The binder covered a largely hydrophobic surface on the aryl-sulfate sulfotransferase of Methylocystis bryophila, formed by the target's N-terminal loop and two of its helices and bordered by charged side chains. All structures and binding effects described here were computational predictions, with no experimental measurement behind them.

Target sequence: MEKNLDPGPPQKRSITIAGHKTSVSLEAAFWNVLRQLALDEGSSLAALVAKVDAGRGKANLSSALRVYALERTARAE

Starting binder, an 85-residue minibinder: SLAHARRVVRVAVPVALGGVRSKNPGSPEAKRLMKRLKRVAKKYMTSDDGVAENLRQLKELFEELAPFMSDAEGEAVLRVSRAVN

Predicted starting complex, target first:
């Protein structure tokens, strides 16, 4: 199995946030990391995305999610 | 630890590649830097030789690529990159 650091093309998913459907475009690698982080936190993927959305400020949601994945990985030992 | 640094790089490289492609999809300079990033990152992840040198080169490439990403992605990649050893 080859290690591939290229995230691949974005994959669009519809996520319900605060009662509204939101289209989120993220590469498969990030969907996988976020899914695992949600499991570790005891939450759903949708709940994790909603949390990141609420705290993102001016950053677009996809960028905020990639940053979240990176920062949570960096904090874990 | 090397294992922790490699886990961080395994996420930081995709963040950088995705961020650059999102903000600067047609930039020839960014494309050249991304190719180099992938090459050095592969060596860093798979070779026991030259680990410190490969990590130093990765950090330089993250610095060069950060302006091609969104501010949020660039800031996070740089902060994380500078912290790993």
């Amino acid at each position: 199995m080859e290690k591939n650091l290229d995230p691949g093309p974005p994959q669009k998913r519809s996520i319900t946030i605060a009662g509204h459907k939101t289209s989120v475009s993220l590469e498969a690698a990030f969907w996988n990391v976020l899914r695992q982080l949600a499991l570790d936190e005891g939450s759903s993927l949708a709940a994790l995305v909603a949390k990141v959305d609420a705290g993102r400020g001016k950053a677009n949601l996809s960028s905020a999610l990639r940053v979240y994945a990176l920062e949570r990985t960096a904090r874990a030992e | 630890s090397l294992a922790h640094a490699r886990r961080v790089v395994r996420v930081a490289v995709p963040v950088a590649l995705g961020g650059v492609r999102s903000k600067n999809p047609g930039s020839p300079e960014a494309k050249r830097l991304m190719k180099r990033l992938k090459r050095v990152a592969k060596k860093y992840m798979t070779s026991d030789d030259g680990v410190a040198e490969n990590l130093r080169q990765l950090k330089e490439l993250f610095e060069e690529l950060a302006p091609f990403m969104s501010d949020a992605e660039g800031e996070a990649v740089l902060r994380v990159s500078r912290a790993v050893n």

Binder helix 1 ran from target L5, D6 and P7 across F30 to L70 and A74, while helix 4 lay along target S63 to A74. Each round changed binder residues in the baseline, the best design up to that point, and was compared with it.

## Round 1

H4→Y + P14→I + R21→Q altered helix 1, where H4 hydrogen-bonded to the backbone of target A74 and A76, P14 rested on target P7 and F30, and R21 formed a salt bridge with target D6. The variant ranked worse. Y4 kept the A74 bond and I14 added target A29, but Q21 left the interface and binder K38 also lost D6. Leaving that acid unpaired may have contributed.

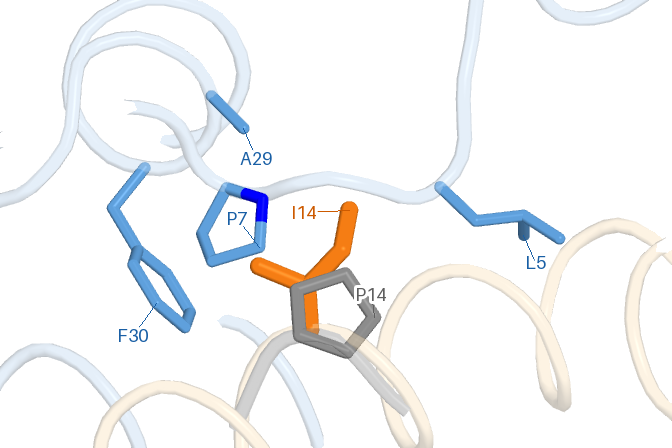
P14→I near target P7, A29 and F30, with the old side chain gray, the new one orange and target residues blue. In every panel, a dashed line is a polar contact in that particular model; the description keeps to bonds found in a majority of the models.

## Round 2

In V15→E + L17→N + R79→N, V15 had contacted target F30 and R66, L17 target D6 and P7, and helix 4's R79 had paired with target E71. Binding was predicted to be severely impaired. No reliable placement emerged for the binder, plausibly because polar groups, especially a glutamate beside F30, were costly to bury.

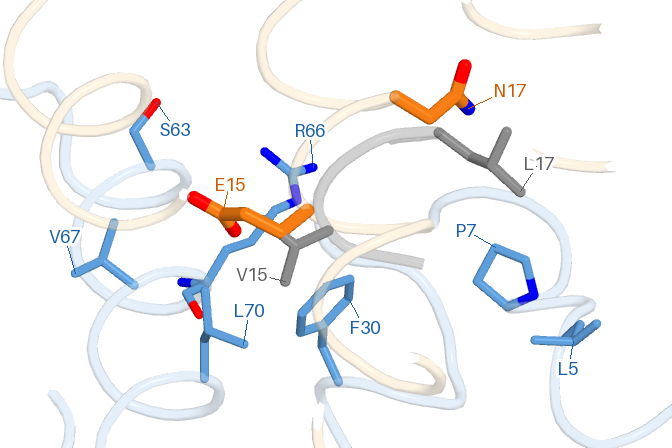
V15→E and L17→N with target P7, F30 and R66.

## Round 3

G18→A + K38→M + E60→R replaced a helix 1 glycine grazing target P7 and E27, the helix 2 lysine paired with target D6, and a helix 3 glutamate outside the interface. The combination was predicted to improve binding and became the baseline. A18 met target R66, M38 only brushed target L5 and D6, and R60 made no lasting contact. Alanine may have steadied the helix and filled space, although its effect was not isolated.

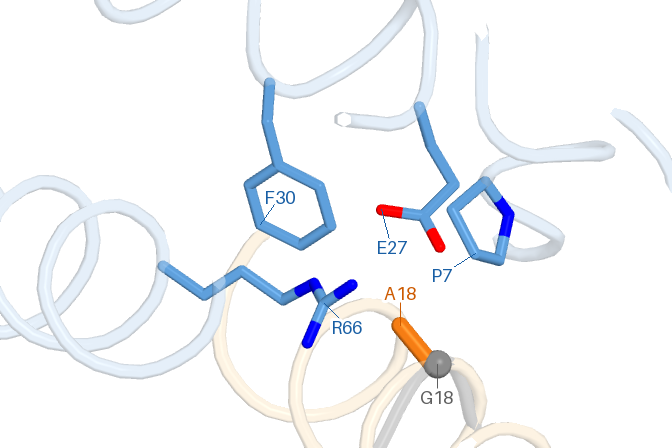
G18→A among target P7, E27, F30 and R66.

## Round 4

Before R7→N + A41→M + R79→K, R7 skimmed target T73 and E77, helix 2's A41 skimmed target L5, and R79 paired with target E71. This design ranked worse. M41 settled against L5, but N7 lost E77 and K79 did not sustain the salt bridge. Lost charge pairing was one possible cause.

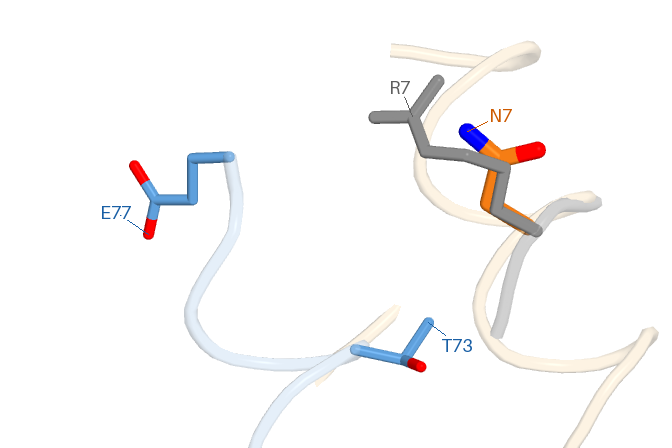
R7→N beside target T73 and E77.

## Round 5

L17→W + R21→Y + M38→Y put aromatics where L17 touched target P7, R21 paired with target D6, and M38 grazed target L5 and D6. The changes were predicted to impair binding. W17 kept P7 and Y38 leaned on L5, but Y21 had no stable partner and binder P14 lost L5. The rings apparently did not compensate for the missing contacts.

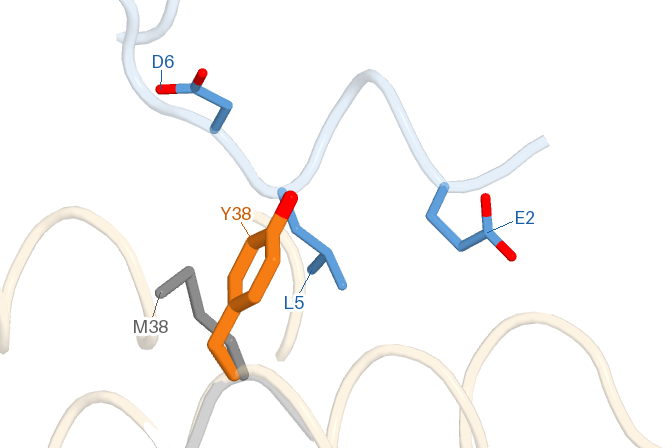
M38→Y near target E2, L5 and D6.

## Round 6

With V8→I + V11→A + E73→A, the original V8 lay against target A74 and V11 against target L70 and T73. Helix 4's E73 hydrogen-bonded to target S63 and formed a salt bridge with target R66. The result ranked far worse. I8 kept A74, but A11 lost L70, A73 lacked both polar links, and binder H4 disengaged. Reduced hydrophobic cover and the missing carboxylate could each have mattered.

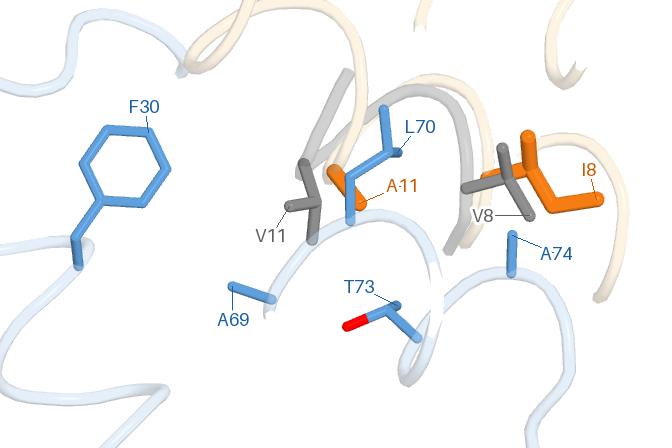
V11→A and V8→I facing target L70, T73 and A74.

## Round 7

S1→K + V13→I + V80→T involved the free N-terminal serine, a valine lightly touching target L5, and a helix 4 valine against target L70 and A74. The ranking was essentially unchanged. K1 stayed free, I13 engaged L5, and T80 kept the valine's contacts, probably because threonine has a similar branched shape.

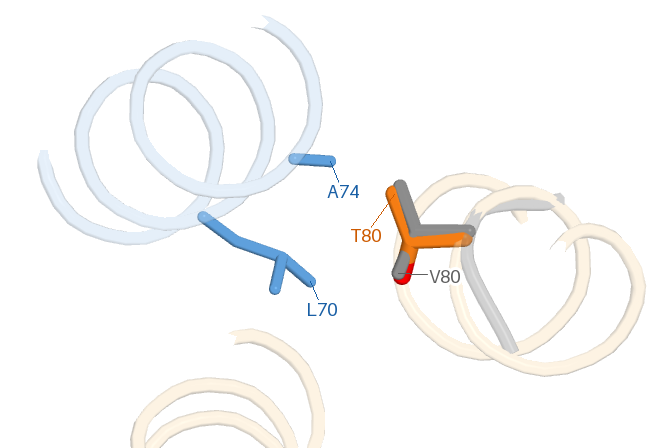
V80→T against target L70 and A74.

## Round 8

For A18→P + R21→Y + M38→K, the old partners were target R66 for A18, target D6 for R21 and, marginally, target L5 and D6 for M38. A worse ranking followed. P18 only grazed target E27, Y21 met target P10, and K38 did not recover D6. Binder V15 and L17 lost contacts too, consistent with proline distorting helix 1.

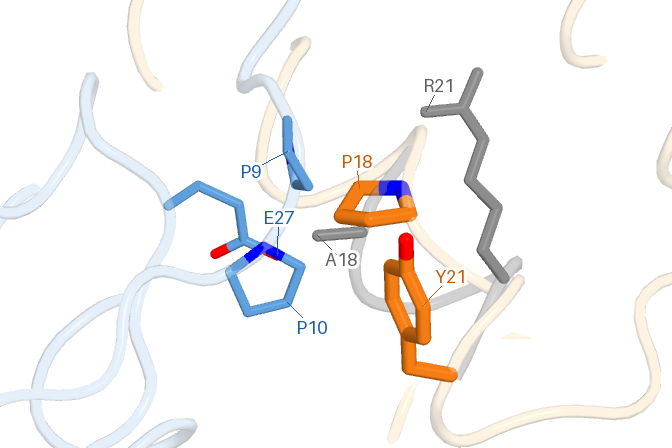
R21→Y and A18→P near target P9, P10 and E27, with the old binder overlaid on the new pose.

## Round 9

S1→D + H4→A + R7→P remodelled the N-terminus, where S1 was free, H4 bonded to the backbone of target A74 and touched target E77, and R7 skimmed target T73 and E77. Predicted binding stayed about level. A4 lost the bond, while binder P7 and V8 contacted E77, suggesting an adaptable edge.

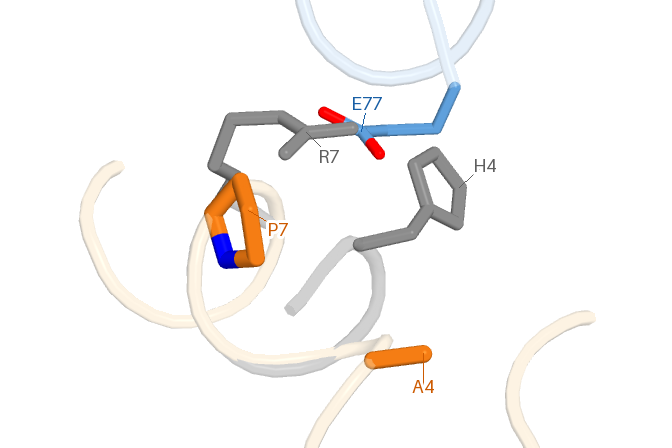
H4→A and R7→P beside target E77, with the old binder overlaid on the new pose.

## Round 10

A12→R + A41→R + E73→D replaced alanines on target L70 and near target L5, and shortened the glutamate linking target S63 and R66. It ranked far worse. D73 kept the R66 salt bridge but lost S63, and the arginines lay against the leucines. Either the shorter reach or the charges on hydrophobic surface could have been responsible.

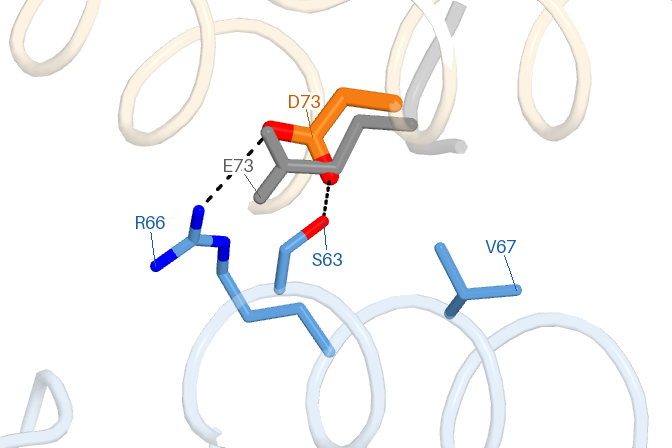
E73→D with target S63, R66 and V67.

## Round 11

In S1→I + A18→S + A76→L, S1 had been free, A18 had touched target R66, and helix 4's A76 had faced target V67. The set was predicted to impair binding greatly. S18 gained a hydrogen bond to target E27 and L76 spread onto target L70 and E71, yet binder E73 lost its close fit against target S63. Leucine may have crowded helix 4, though the contacts left the large decline unexplained.

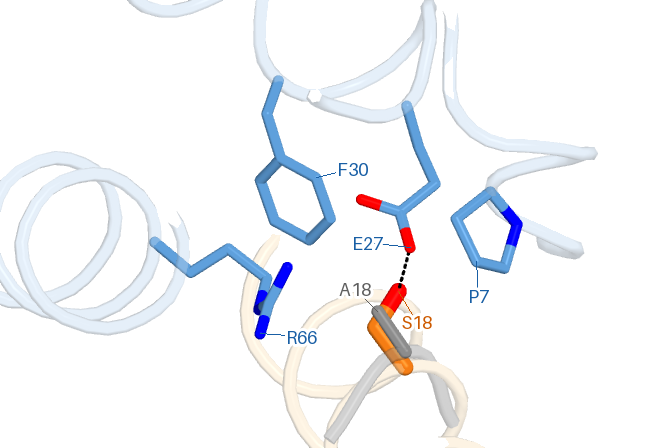
A18→S near target P7, E27, F30 and R66.

## Round 12

L17→I + A18→M + M38→Q changed residues that touched target P7, touched target R66, and grazed target L5 and D6, respectively. The design ranked better and was carried forward as the baseline. I17 retained P7, M18 stretched across target P7, E27, F30 and R66, and Q38 hydrogen-bonded to the backbone of target N4. Flexible methionine probably filled space that alanine left open, but the changes were not tested separately.

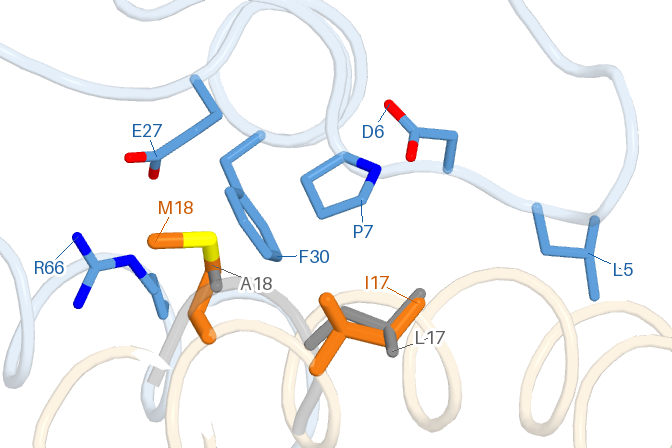
A18→M and L17→I with target P7, E27, F30 and R66.

## Round 13

M18→H + A41→M + E73→Y replaced the methionine spanning target P7, E27, F30 and R66, the alanine near target L5, and the glutamate holding target S63 and R66. A large loss of binding was predicted. H18 and Y73 both hydrogen-bonded to R66, Y73 also bonded to S63, and M41 met L5. Neutral hydrogen bonds apparently could not replace the salt bridge and methionine's contact with P7 and F30.

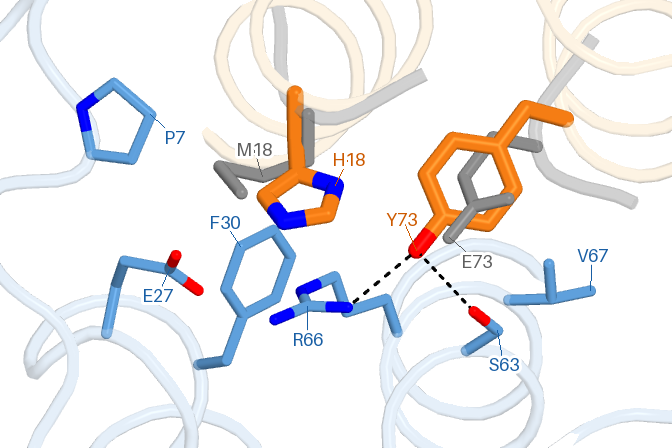
E73→Y and M18→H around target F30, S63 and R66.

## Round 14

Ahead of V11→L + P14→L + M18→A, V11 touched target V33, A69, L70 and T73, P14 touched target P7 and F30, and M18 spanned target P7, E27, F30 and R66. The variant ranked about the same. A18 gave up E27 and F30, while L11 gained F30 and L14 added target L5 and D6. The leucines may have offset the smaller residue.

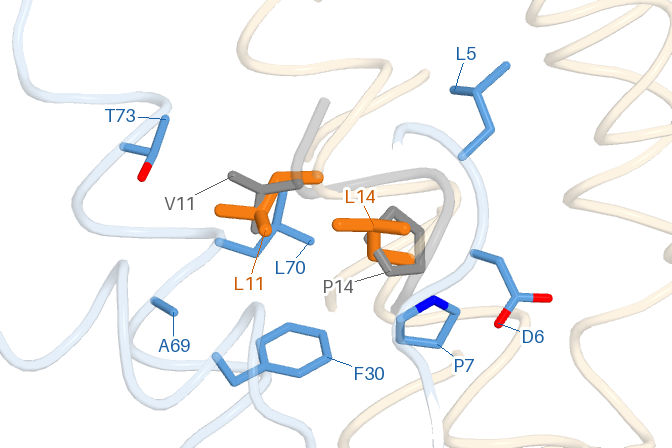
V11→L and P14→L over target L5, P7, F30 and L70.

## Round 15

P14→I + I17→M + E73→G changed the proline on target P7 and F30, the isoleucine on P7, and the glutamate bound to target S63 and R66. The ranking fell sharply. I14 added target L5, but M17 lost P7, G73 lost both polar partners, and binder V11 and A12 shed contacts. As in the earlier replacements of E73, its loss was a likely contributor.

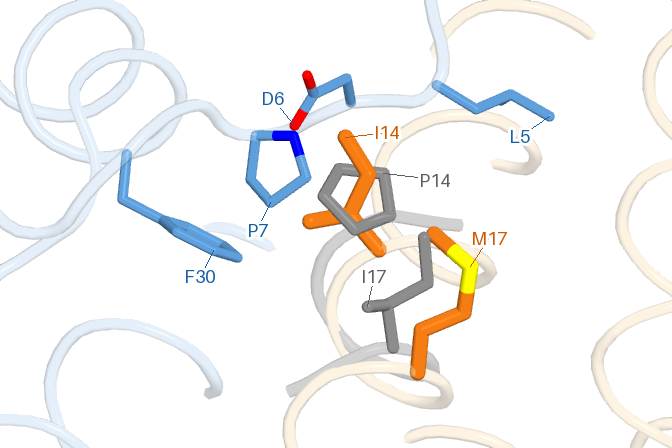
P14→I and I17→M near target L5, D6, P7 and F30.

## Round 16

In A12→L + P14→L + Q38→K, A12 had rested on target L70, P14 on target P7 and F30, and Q38 had bonded to the backbone of target N4. Little change in binding was predicted. L12 kept L70 and L14 added target L5, D6 and A29. K38 lost the N4 bond, although binder R10 formed one, and binder R21 released D6. Gains and losses seemingly balanced.

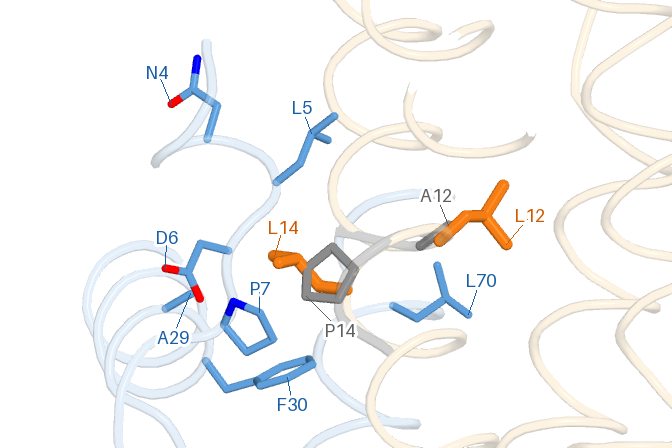
P14→L and A12→L with target L5, P7, F30 and L70.

## Round 17

Q38→K + K42→R + A72→L replaced the glutamine bonded to target N4, a helix 2 lysine brushing N4, and a helix 4 alanine brushing target S63 and V67. It ranked level with the baseline. K38 and R42 only skimmed the target's loop, while L72 reached target A59. The Q38 hydrogen bond therefore appeared dispensable here.

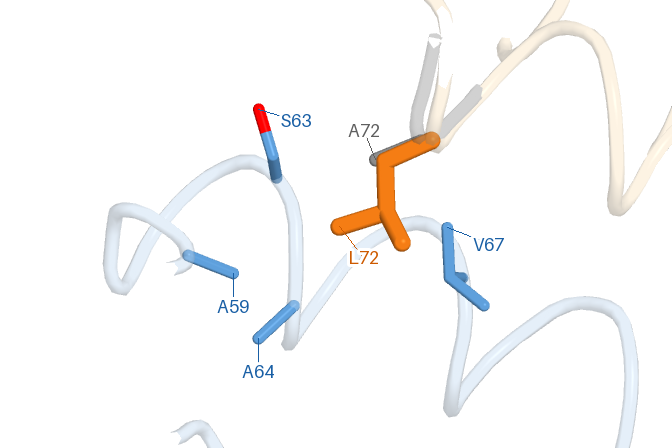
A72→L near target A59, S63, A64 and V67.

## Round 18

Before H4→F + K42→M + R79→K, H4 bonded to the backbone of target A74, K42 brushed target N4, and R79 paired with target E71. Predicted binding was about unchanged. F4 touched A74 without the bond, M42 met target M1 and N4, and K79 lost the salt bridge. That bridge thus seemed nonessential, and perhaps only part of the decline in round 4.

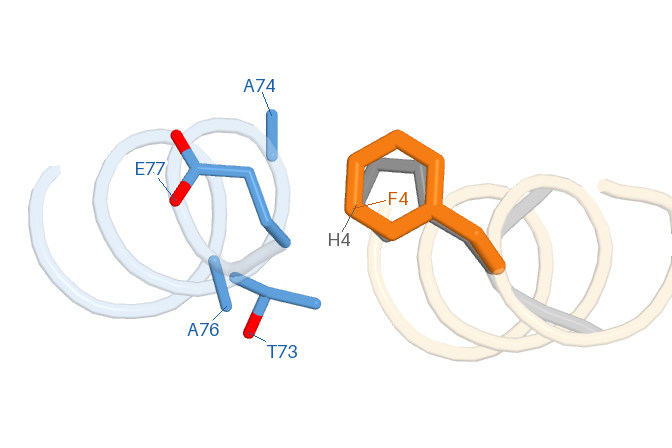
H4→F beside target T73, A74, A76 and E77.

## Final design and target preferences

The best design came from round 12 and ranked far better than the start, with a confidently predicted interface. Its net changes were L17→I + G18→M + K38→Q + E60→R.

Final binder: SLAHARRVVRVAVPVAIMGVRSKNPGSPEAKRLMKRLQRVAKKYMTSDDGVAENLRQLKRLFEELAPFMSDAEGEAVLRVSRAVN

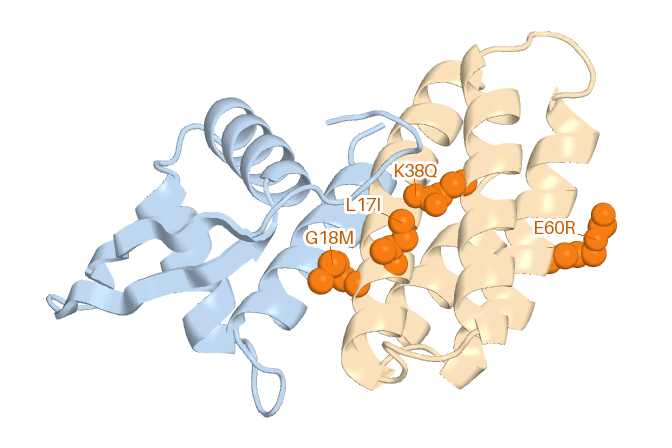
The final complex, with the target pale blue, the binder pale orange and side chains differing from the start as orange spheres.

The predictions favored a nonpolar helix 1 face over target P7, F30 and L70: valine or leucine at binder position 11, proline or leucine at 14, valine at 15 and isoleucine or leucine at 17. Methionine suited position 18, as did alanine when leucines occupied 11 and 14. On helix 4, they favored a small residue at 76, a valine-sized one at 80 and, most consistently, glutamate at 73, long enough to join target S63 and R66. Every design replacing E73 ranked far worse, though each carried other changes.

Arginine at binder position 21, facing target D6, was also favored, although its salt bridge could lapse without penalty. Positions 1, 4, 38, 42 and 79 allowed some variation. The predictions argued against designs with polar residues at 15 and 17, arginine at 12, proline, serine or histidine at 18, or bulk at 41 or 76, and extra contacts alone did not ensure a better rank.